Researcher: The target is replication protein RepA, from Euryarchaeota: MYQMWLYMEGVRLTPVRRAPSKHRKIKDIDEKDIRISLIGAVISKKDFEFILDDGTGQINVICEEDVDFKEGDLVRVVGRLFTDVVQAEIVKKVEDMDMDLYNSVYELIKEYF

The starting minibinder is: QELTEEDKETLREMREIIRREVEAFRAAEEEGEEEGESATTAFMNLLFDLALESLQRHRLRRRRR

Here is the predicted structure of the unmutated complex.
């Protein structure tokens, strides 16, 4: 409830220079998407890039920072979409996420947008 | 983890709430109070966070029974 009020009065609290990210599954990525949010497992990590697998597909993620995660970790990636890669702006480990519940909410909201 | 029948019923109830909130948002957008893809995306994210939080709370309550 309190969080909703902040969003509805929203942009006045902090300047927003970027389009907000869209929650996506890799299979549902739209070529016109500018900024997306993905959740998935790290299946191959190199210096500044890794492959993310969210159960619906795989996509390359390019990091601008060295982050503390390993292959097999569940991460959330927020970043800009280019052709077939995501240039990550945020990569964070996800702990205690019920992925069946997350996926159910994703499908429910997707029906309206 | 499989969704319980209680989870499915809760999702059905939440679908109706989301439908009503989306209709209200779109009506406000039409009146010029909210506009643009950024506002729509921010609203979607808020709905997403609230829905997920609500389902997680509901599921935890059921585990305590």
């Amino acid at each position: 409830m309190y969080q909703m009020w902040l969003y509805m009065e929203g942009v006045r609290l902090t300047p927003v220079r970027r389009a907000p990210s869209k929650h996506r599954k890799i299979k549902d990525i739209d070529e016109k998407d500018i900024r997306i949010s993905l959740i998935g497992a790290v299946i191959s990590k190199k210096d500044f890039e890794f492959i993310l697998d969210d159960g619906t597909g795989q996509i390359n993620v390019i990091c601008e920072e060295d982050v503390d995660f390993k292959e097999g970790d569940l991460v959330r990636v927020v970043g800009r979409l280019f052709t077939d890669v995501v240039q990550a702006e945020i990569v964070k480990k996800v702990e205690d996420m019920d992925m069946d519940l997350y996926n159910s909410v994703y499908e429910l909201i997707k029906e309206y947008f | 983890q499989e969704l319980t029948e209680e989870d499915k019923e809760t999702l059905r109830e939440m679908r109706e709430i989301i439908r009503r909130e989306v209709e209200a948002f779109r009506a406000a957008e039409e009146e010029g109070e909210e506009e643009g893809e950024s506002a729509t995306t921010a609203f979607m994210n808020l709905l997403f966070d609230l829905a997920l939080e609500s389902l997680q709370r509901h599921r935890l309550r059921r585990r305590r029974r």

Modeller: All structures and binding outcomes here are computer predictions, not measurements.

Researcher: What do R26L and M44Y do to the binder?

Modeller: They make it less likely to bind, by the model, so the starting design remains the incumbent. Originally, Arg26 in the binder's first helix hydrogen-bonds to the backbone of target Tyr112, and Met44 in its second helix rests against target Phe113. A leucine side chain cannot make that bond, but the mutant has no reliable placement, and neither mutation can be blamed alone.

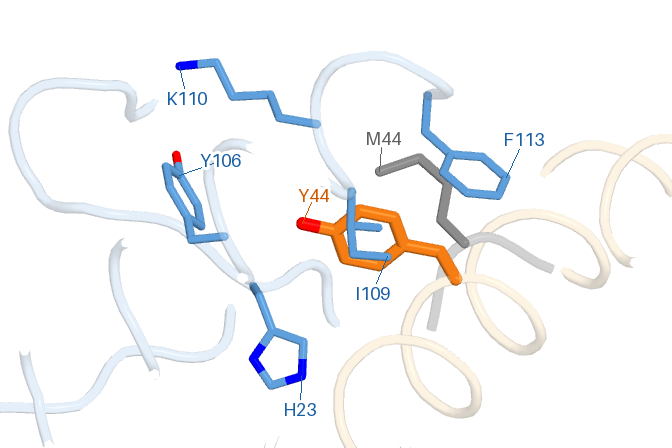
M44Y is shown near target His23, Tyr106 and Phe113, with the old side chain gray, the new one orange and target residues blue. Here and below, any dashes link polar atoms that lie close in one sampled model; a bond that most other predictions lack is treated as absent in the text.

Researcher: How about I18L with L46F?

Modeller: The pair is computed to be neutral and is not kept. Binder Ile18 touches target Leu108 and Tyr112, while leucine keeps only Leu108. Binder Phe46 reaches target Trp5, where leucine only grazed target Tyr7. The binder shifts, gaining contact around target Leu101 and losing some at Tyr112 and Phe113, changes that may cancel.

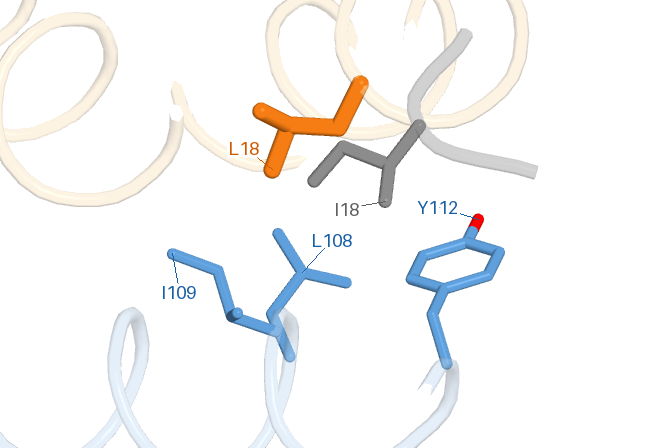
I18L is shown with target Leu108, Ile109 and Tyr112.

Researcher: And N45L, in the second helix?

Modeller: That mutation is computed to be unfavorable, and the incumbent stays. Binder Asn45 hydrogen-bonds to target His23 and the backbone of Ser21. Leucine is similar in size but lacks the amide, so lost polar contacts are a plausible cause, though the mutant's position is too uncertain to confirm it.

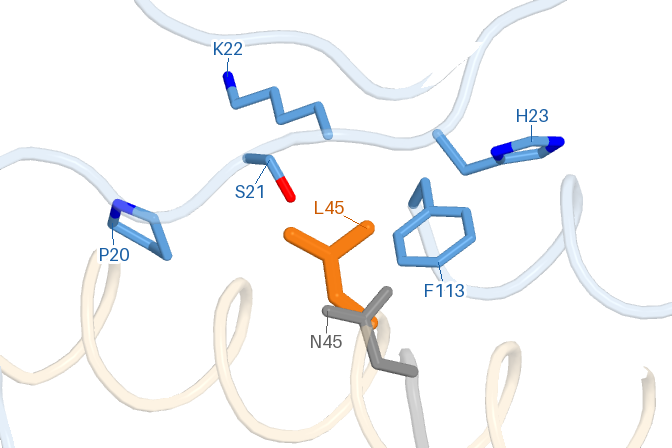
N45L is shown with target Ser21, Lys22 and His23.

Researcher: What happens with L52I?

Modeller: This design is far more likely to bind, by the model, and becomes the incumbent. In the second helix, Leu52 lies against target Leu101, Tyr102 and Val105, whereas isoleucine meets Met97 and Tyr102. The binder resettles, bringing its Asp7 and Leu11 onto target Leu101, although its Gln1 and Arg15 lose backbone hydrogen bonds and Asp7 nears the like-charged target Asp98. Isoleucine branches closer to the backbone, which may let both helices fit this hydrophobic surface better.

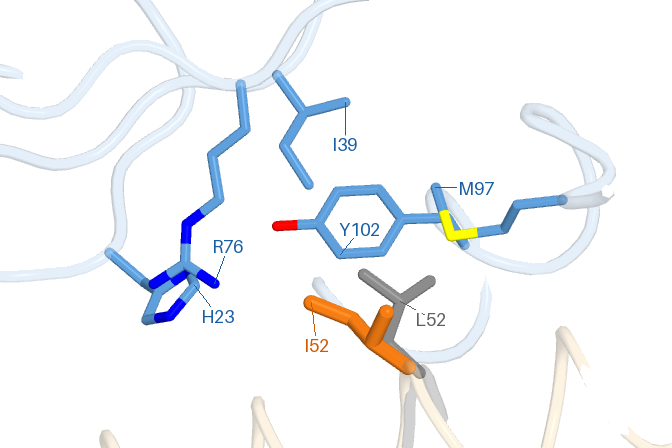
L52I is shown with target Ile39, Met97 and Tyr102, the old binder laid onto the new pose.

Researcher: What about V22A and F25Y, in the first helix?

Modeller: Together they are computed to be strongly unfavorable, and both are dropped. Binder Val22 contacts target Tyr112 and Phe113, while binder Phe25 has no consistent partner on the target. Alanine would offer those rings less surface, but no dependable complex emerges, and the added hydroxyl at position 25 could also matter.

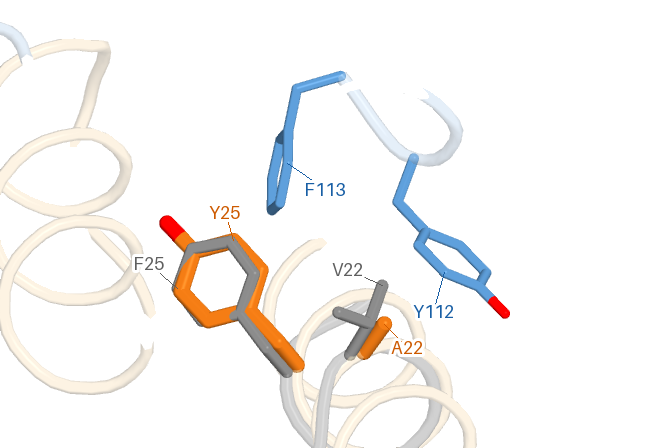
V22A and F25Y are shown with target Tyr112 and Phe113, the variant laid onto the earlier design's pose.

Researcher: Suppose F43L, F48L and Q56H come together?

Modeller: By the model, that design is much less likely to bind, so the incumbent holds. Binder Phe43 touches target Phe113, binder Phe48 sits against target His23, Tyr106 and Ile109, and binder Gln56 hydrogen-bonds to the backbone of target Glu95. Contacts along much of the second helix may be disturbed, but without a trustworthy structure the cause stays open.

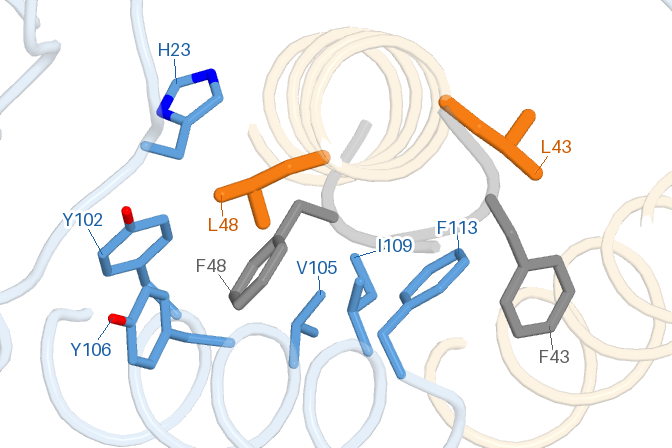
F48L and F43L are shown with target His23, Tyr106, Ile109 and Phe113.

Researcher: How do T41V and N45S fare?

Modeller: They are computed to be unfavorable and are discarded. Valine at binder position 41 preserves threonine's contacts with target Pro20 and Lys22. Serine at 45 only brushes target Ser21 and His23, losing asparagine's bond to the Ser21 backbone. Serine may be too short, which agrees with N45L, though its effect is not isolated here.

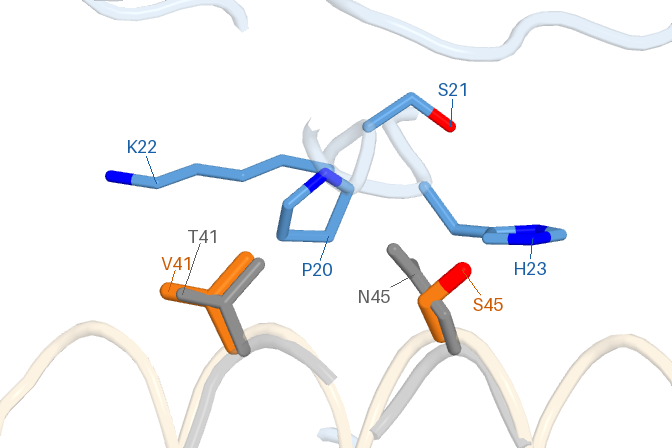
T41V and N45S are shown with target Pro20, Ser21, Lys22 and His23, the old binder laid onto the new pose.

Researcher: And L11T?

Modeller: It leaves the binder far less likely to bind, by the model, so leucine stays. From the first helix, Leu11 covers target Leu101 and Ser104, while threonine hardly reaches Leu101. A short, polar side chain probably leaves that patch poorly buried, and a new contact between binder Gln56 and target Met97 does not compensate.

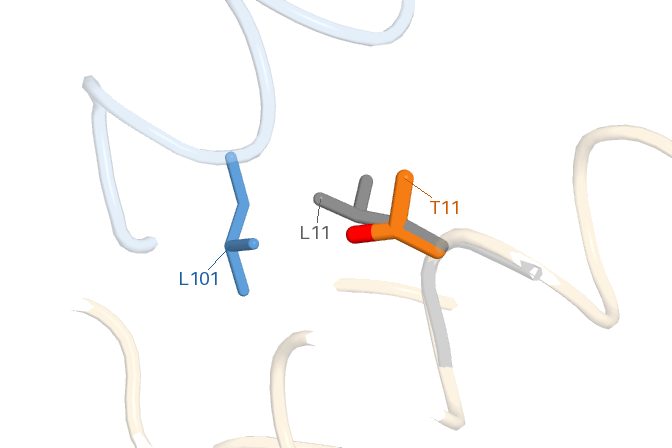
L11T is shown with target Leu101, the old binder laid onto the new pose.

Researcher: What comes of E35A, M44W and F48I?

Modeller: The combination is computed to be favorable and becomes the incumbent. Where binder Met44 touched only target Phe113, tryptophan also reaches Lys22, His23, Tyr106, Ile109 and Lys110, and hydrogen-bonds to the His23 backbone. Binder Ile48 keeps target His23 and Tyr106, trading Ile109 for Tyr102. Binder loop position 35 makes no lasting contact either way. The broad ring bridging the target's loop and helix is an appealing explanation, but the three mutations share the result.

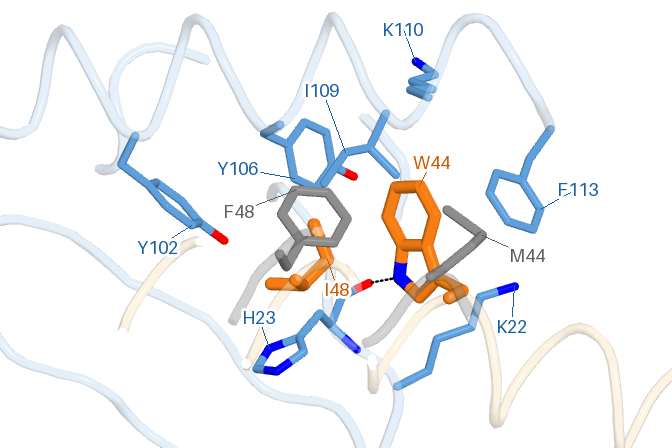
M44W and F48I are shown with target His23, Tyr102, Tyr106, Ile109 and Phe113.

Researcher: What does Q56A do?

Modeller: The design is less likely to bind, by the model, and is set aside. Binder Gln56 hydrogen-bonds to the backbone of target Glu95 and leans on Met97, whereas alanine merely skims Glu95. Binder Leu60 also loses target Asp96, suggesting that glutamine's reach and amide secure this end of the helix.

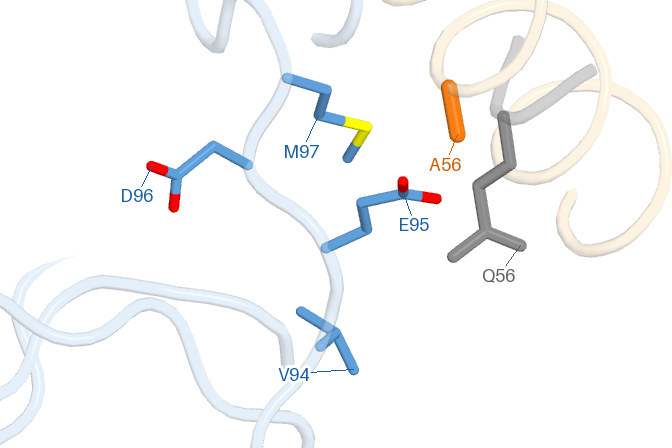
Q56A is shown with target Glu95, Asp96 and Met97.

Researcher: And R15Y with W44L?

Modeller: Those are computed to be highly unfavorable, leaving the incumbent in place. Binder Arg15 lies on target Leu108 and forms a salt bridge with Glu111, which tyrosine cannot reproduce. Leucine at binder position 44 lacks tryptophan's breadth and its hydrogen bond to target His23. Either loss could matter, and the mutant cannot be placed with confidence.

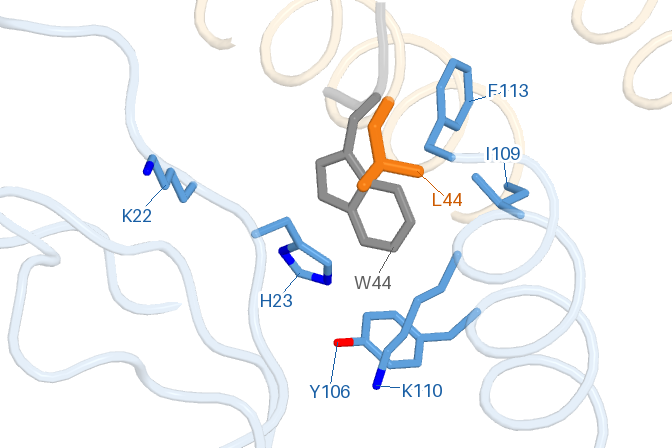
W44L is shown with target Lys22, His23, Tyr106, Ile109 and Phe113.

Researcher: How about T10V and L11M?

Modeller: With these the binder is more likely to bind, by the model, and both enter the incumbent. Binder Met11 retains leucine's contacts with target Leu101 and Ser104 and adds Val105, which also exchanges binder Leu55 for Ala51 as a partner. Methionine's flexible reach may help. Binder position 10 has no steady contact before or after, but an indirect contribution remains possible.

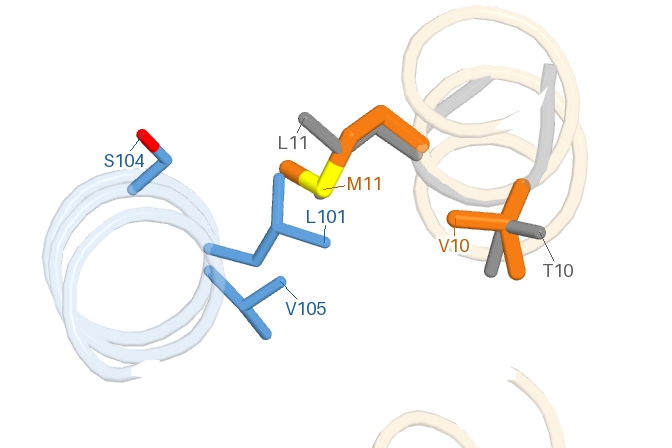
L11M and T10V are shown with target Leu101, Ser104 and Val105.

Researcher: What follows from R26K and I52L?

Modeller: The pair is computed to be very unfavorable and is not adopted. Lysine at binder position 26 loses arginine's bond to the backbone of target Tyr112. Binder Leu52 touches the same target residues as isoleucine, Ile39, Met97 and Tyr102, but nearby binder Ile48 loses target Tyr102 and Ile109. The earlier L52I result suggests that shape at 52 matters, although the lost bond may contribute.

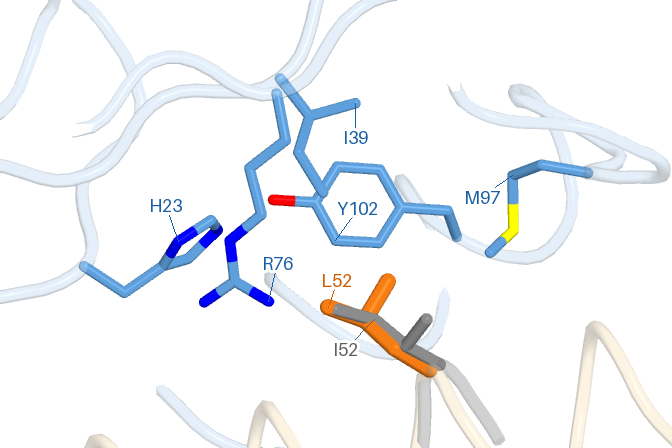
I52L is shown with target Ile39, Met97 and Tyr102.

Researcher: What about W44F alone?

Modeller: It is about as likely to bind, by the model, and tryptophan stays. Phenylalanine still contacts target Lys22, His23, Tyr106, Ile109 and Phe113, giving up Lys110 and the His23 backbone bond. This suggests that aromatic packing matters more here than tryptophan's hydrogen bond.

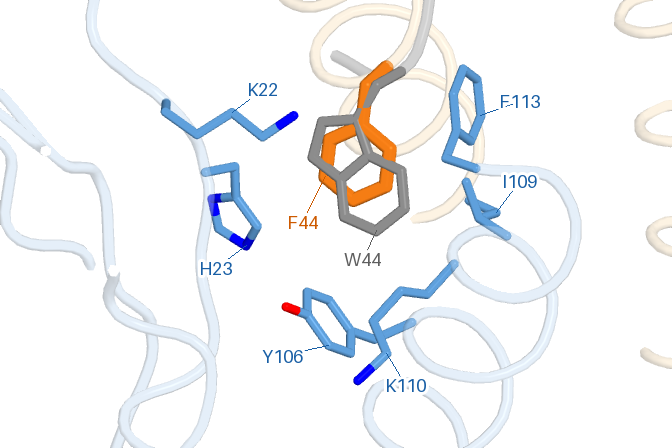
W44F is shown with target His23, Tyr106, Ile109, Lys110 and Phe113.

Researcher: And A42L with L60R, in the second helix?

Modeller: Their computed effect is neutral, so neither is kept. Binder Leu42 just grazes target Pro20, where alanine had no stable contact. Binder Arg60 keeps leucine's contact with target Asp96 and adds a salt bridge. Packing lost elsewhere, at target His23 and Tyr102, may offset it.

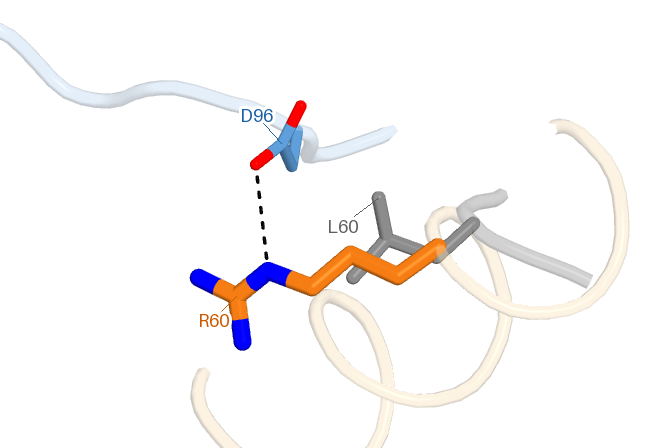
L60R is shown with target Asp96.

Researcher: What do M11L, R19E and A39E give?

Modeller: Binding is about equally likely, by the model, and the incumbent stands. Binder Leu11 keeps target Leu101 and Ser104 but loses Val105. Binder Glu19 presses against and hydrogen-bonds to target Tyr112, which arginine scarcely touched, and binder Arg15 gains bonds to target Glu111 and Tyr112. Binder position 39 stays unengaged. Gains may balance losses, or leucine may simply serve as well as methionine.

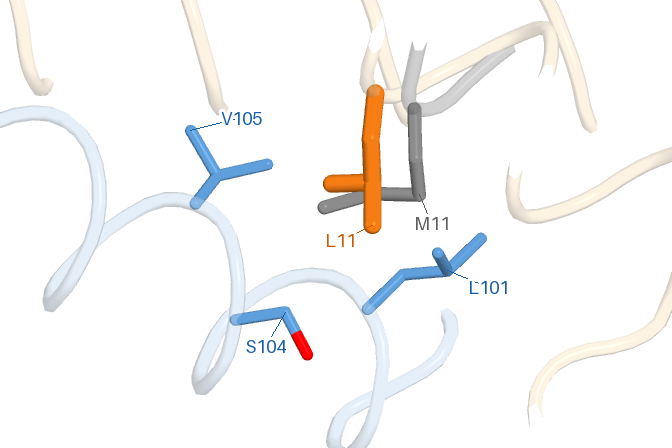
M11L is shown with target Leu101, Ser104 and Val105.

Researcher: Which design is best overall?

Modeller: The one carrying T10V, L11M, E35A, M44W, F48I and L52I. By the model, it is far more likely to bind than the start, with a confidently predicted interface: QELTEEDKEVMREMREIIRREVEAFRAAEEEGEEAGESATTAFWNLLIDLAIESLQRHRLRRRRR

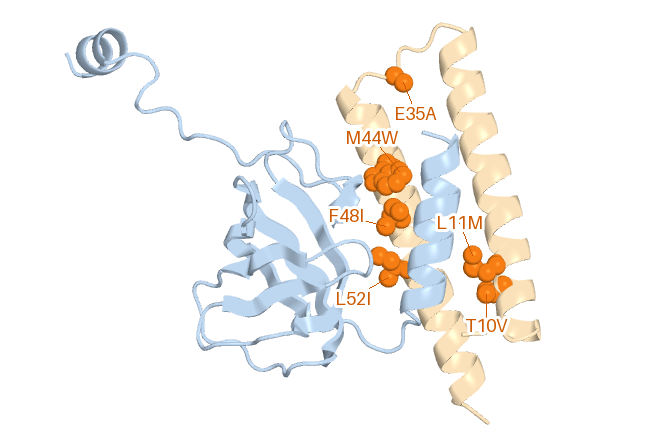
The final complex is shown with the target pale blue, the binder pale orange and side chains that differ from the start as orange spheres.

Researcher: So what does this target want from a binder?

Modeller: The predictions favor two helices covering the target's hydrophobic surface from Met97 to Phe113. On the binder, the clearest preferences are isoleucine over leucine at 52 and a long nonpolar side chain, methionine or leucine, at 11. Tryptophan or phenylalanine suits 44, between target His23 and Phe113, with binder Ile48 packing alongside. At the edges, binder Asn45 and Gln56 supply amides that reach the target backbone.

The predictions argue against threonine at 11, leucine at 45 and alanine at 56. Keeping binder Val22, Arg26 and Phe43 near target Tyr112 and Phe113 also looks prudent, though that evidence comes only from combined mutations. Designs adding polar contacts at binder positions 19 or 60 bring no predicted net gain.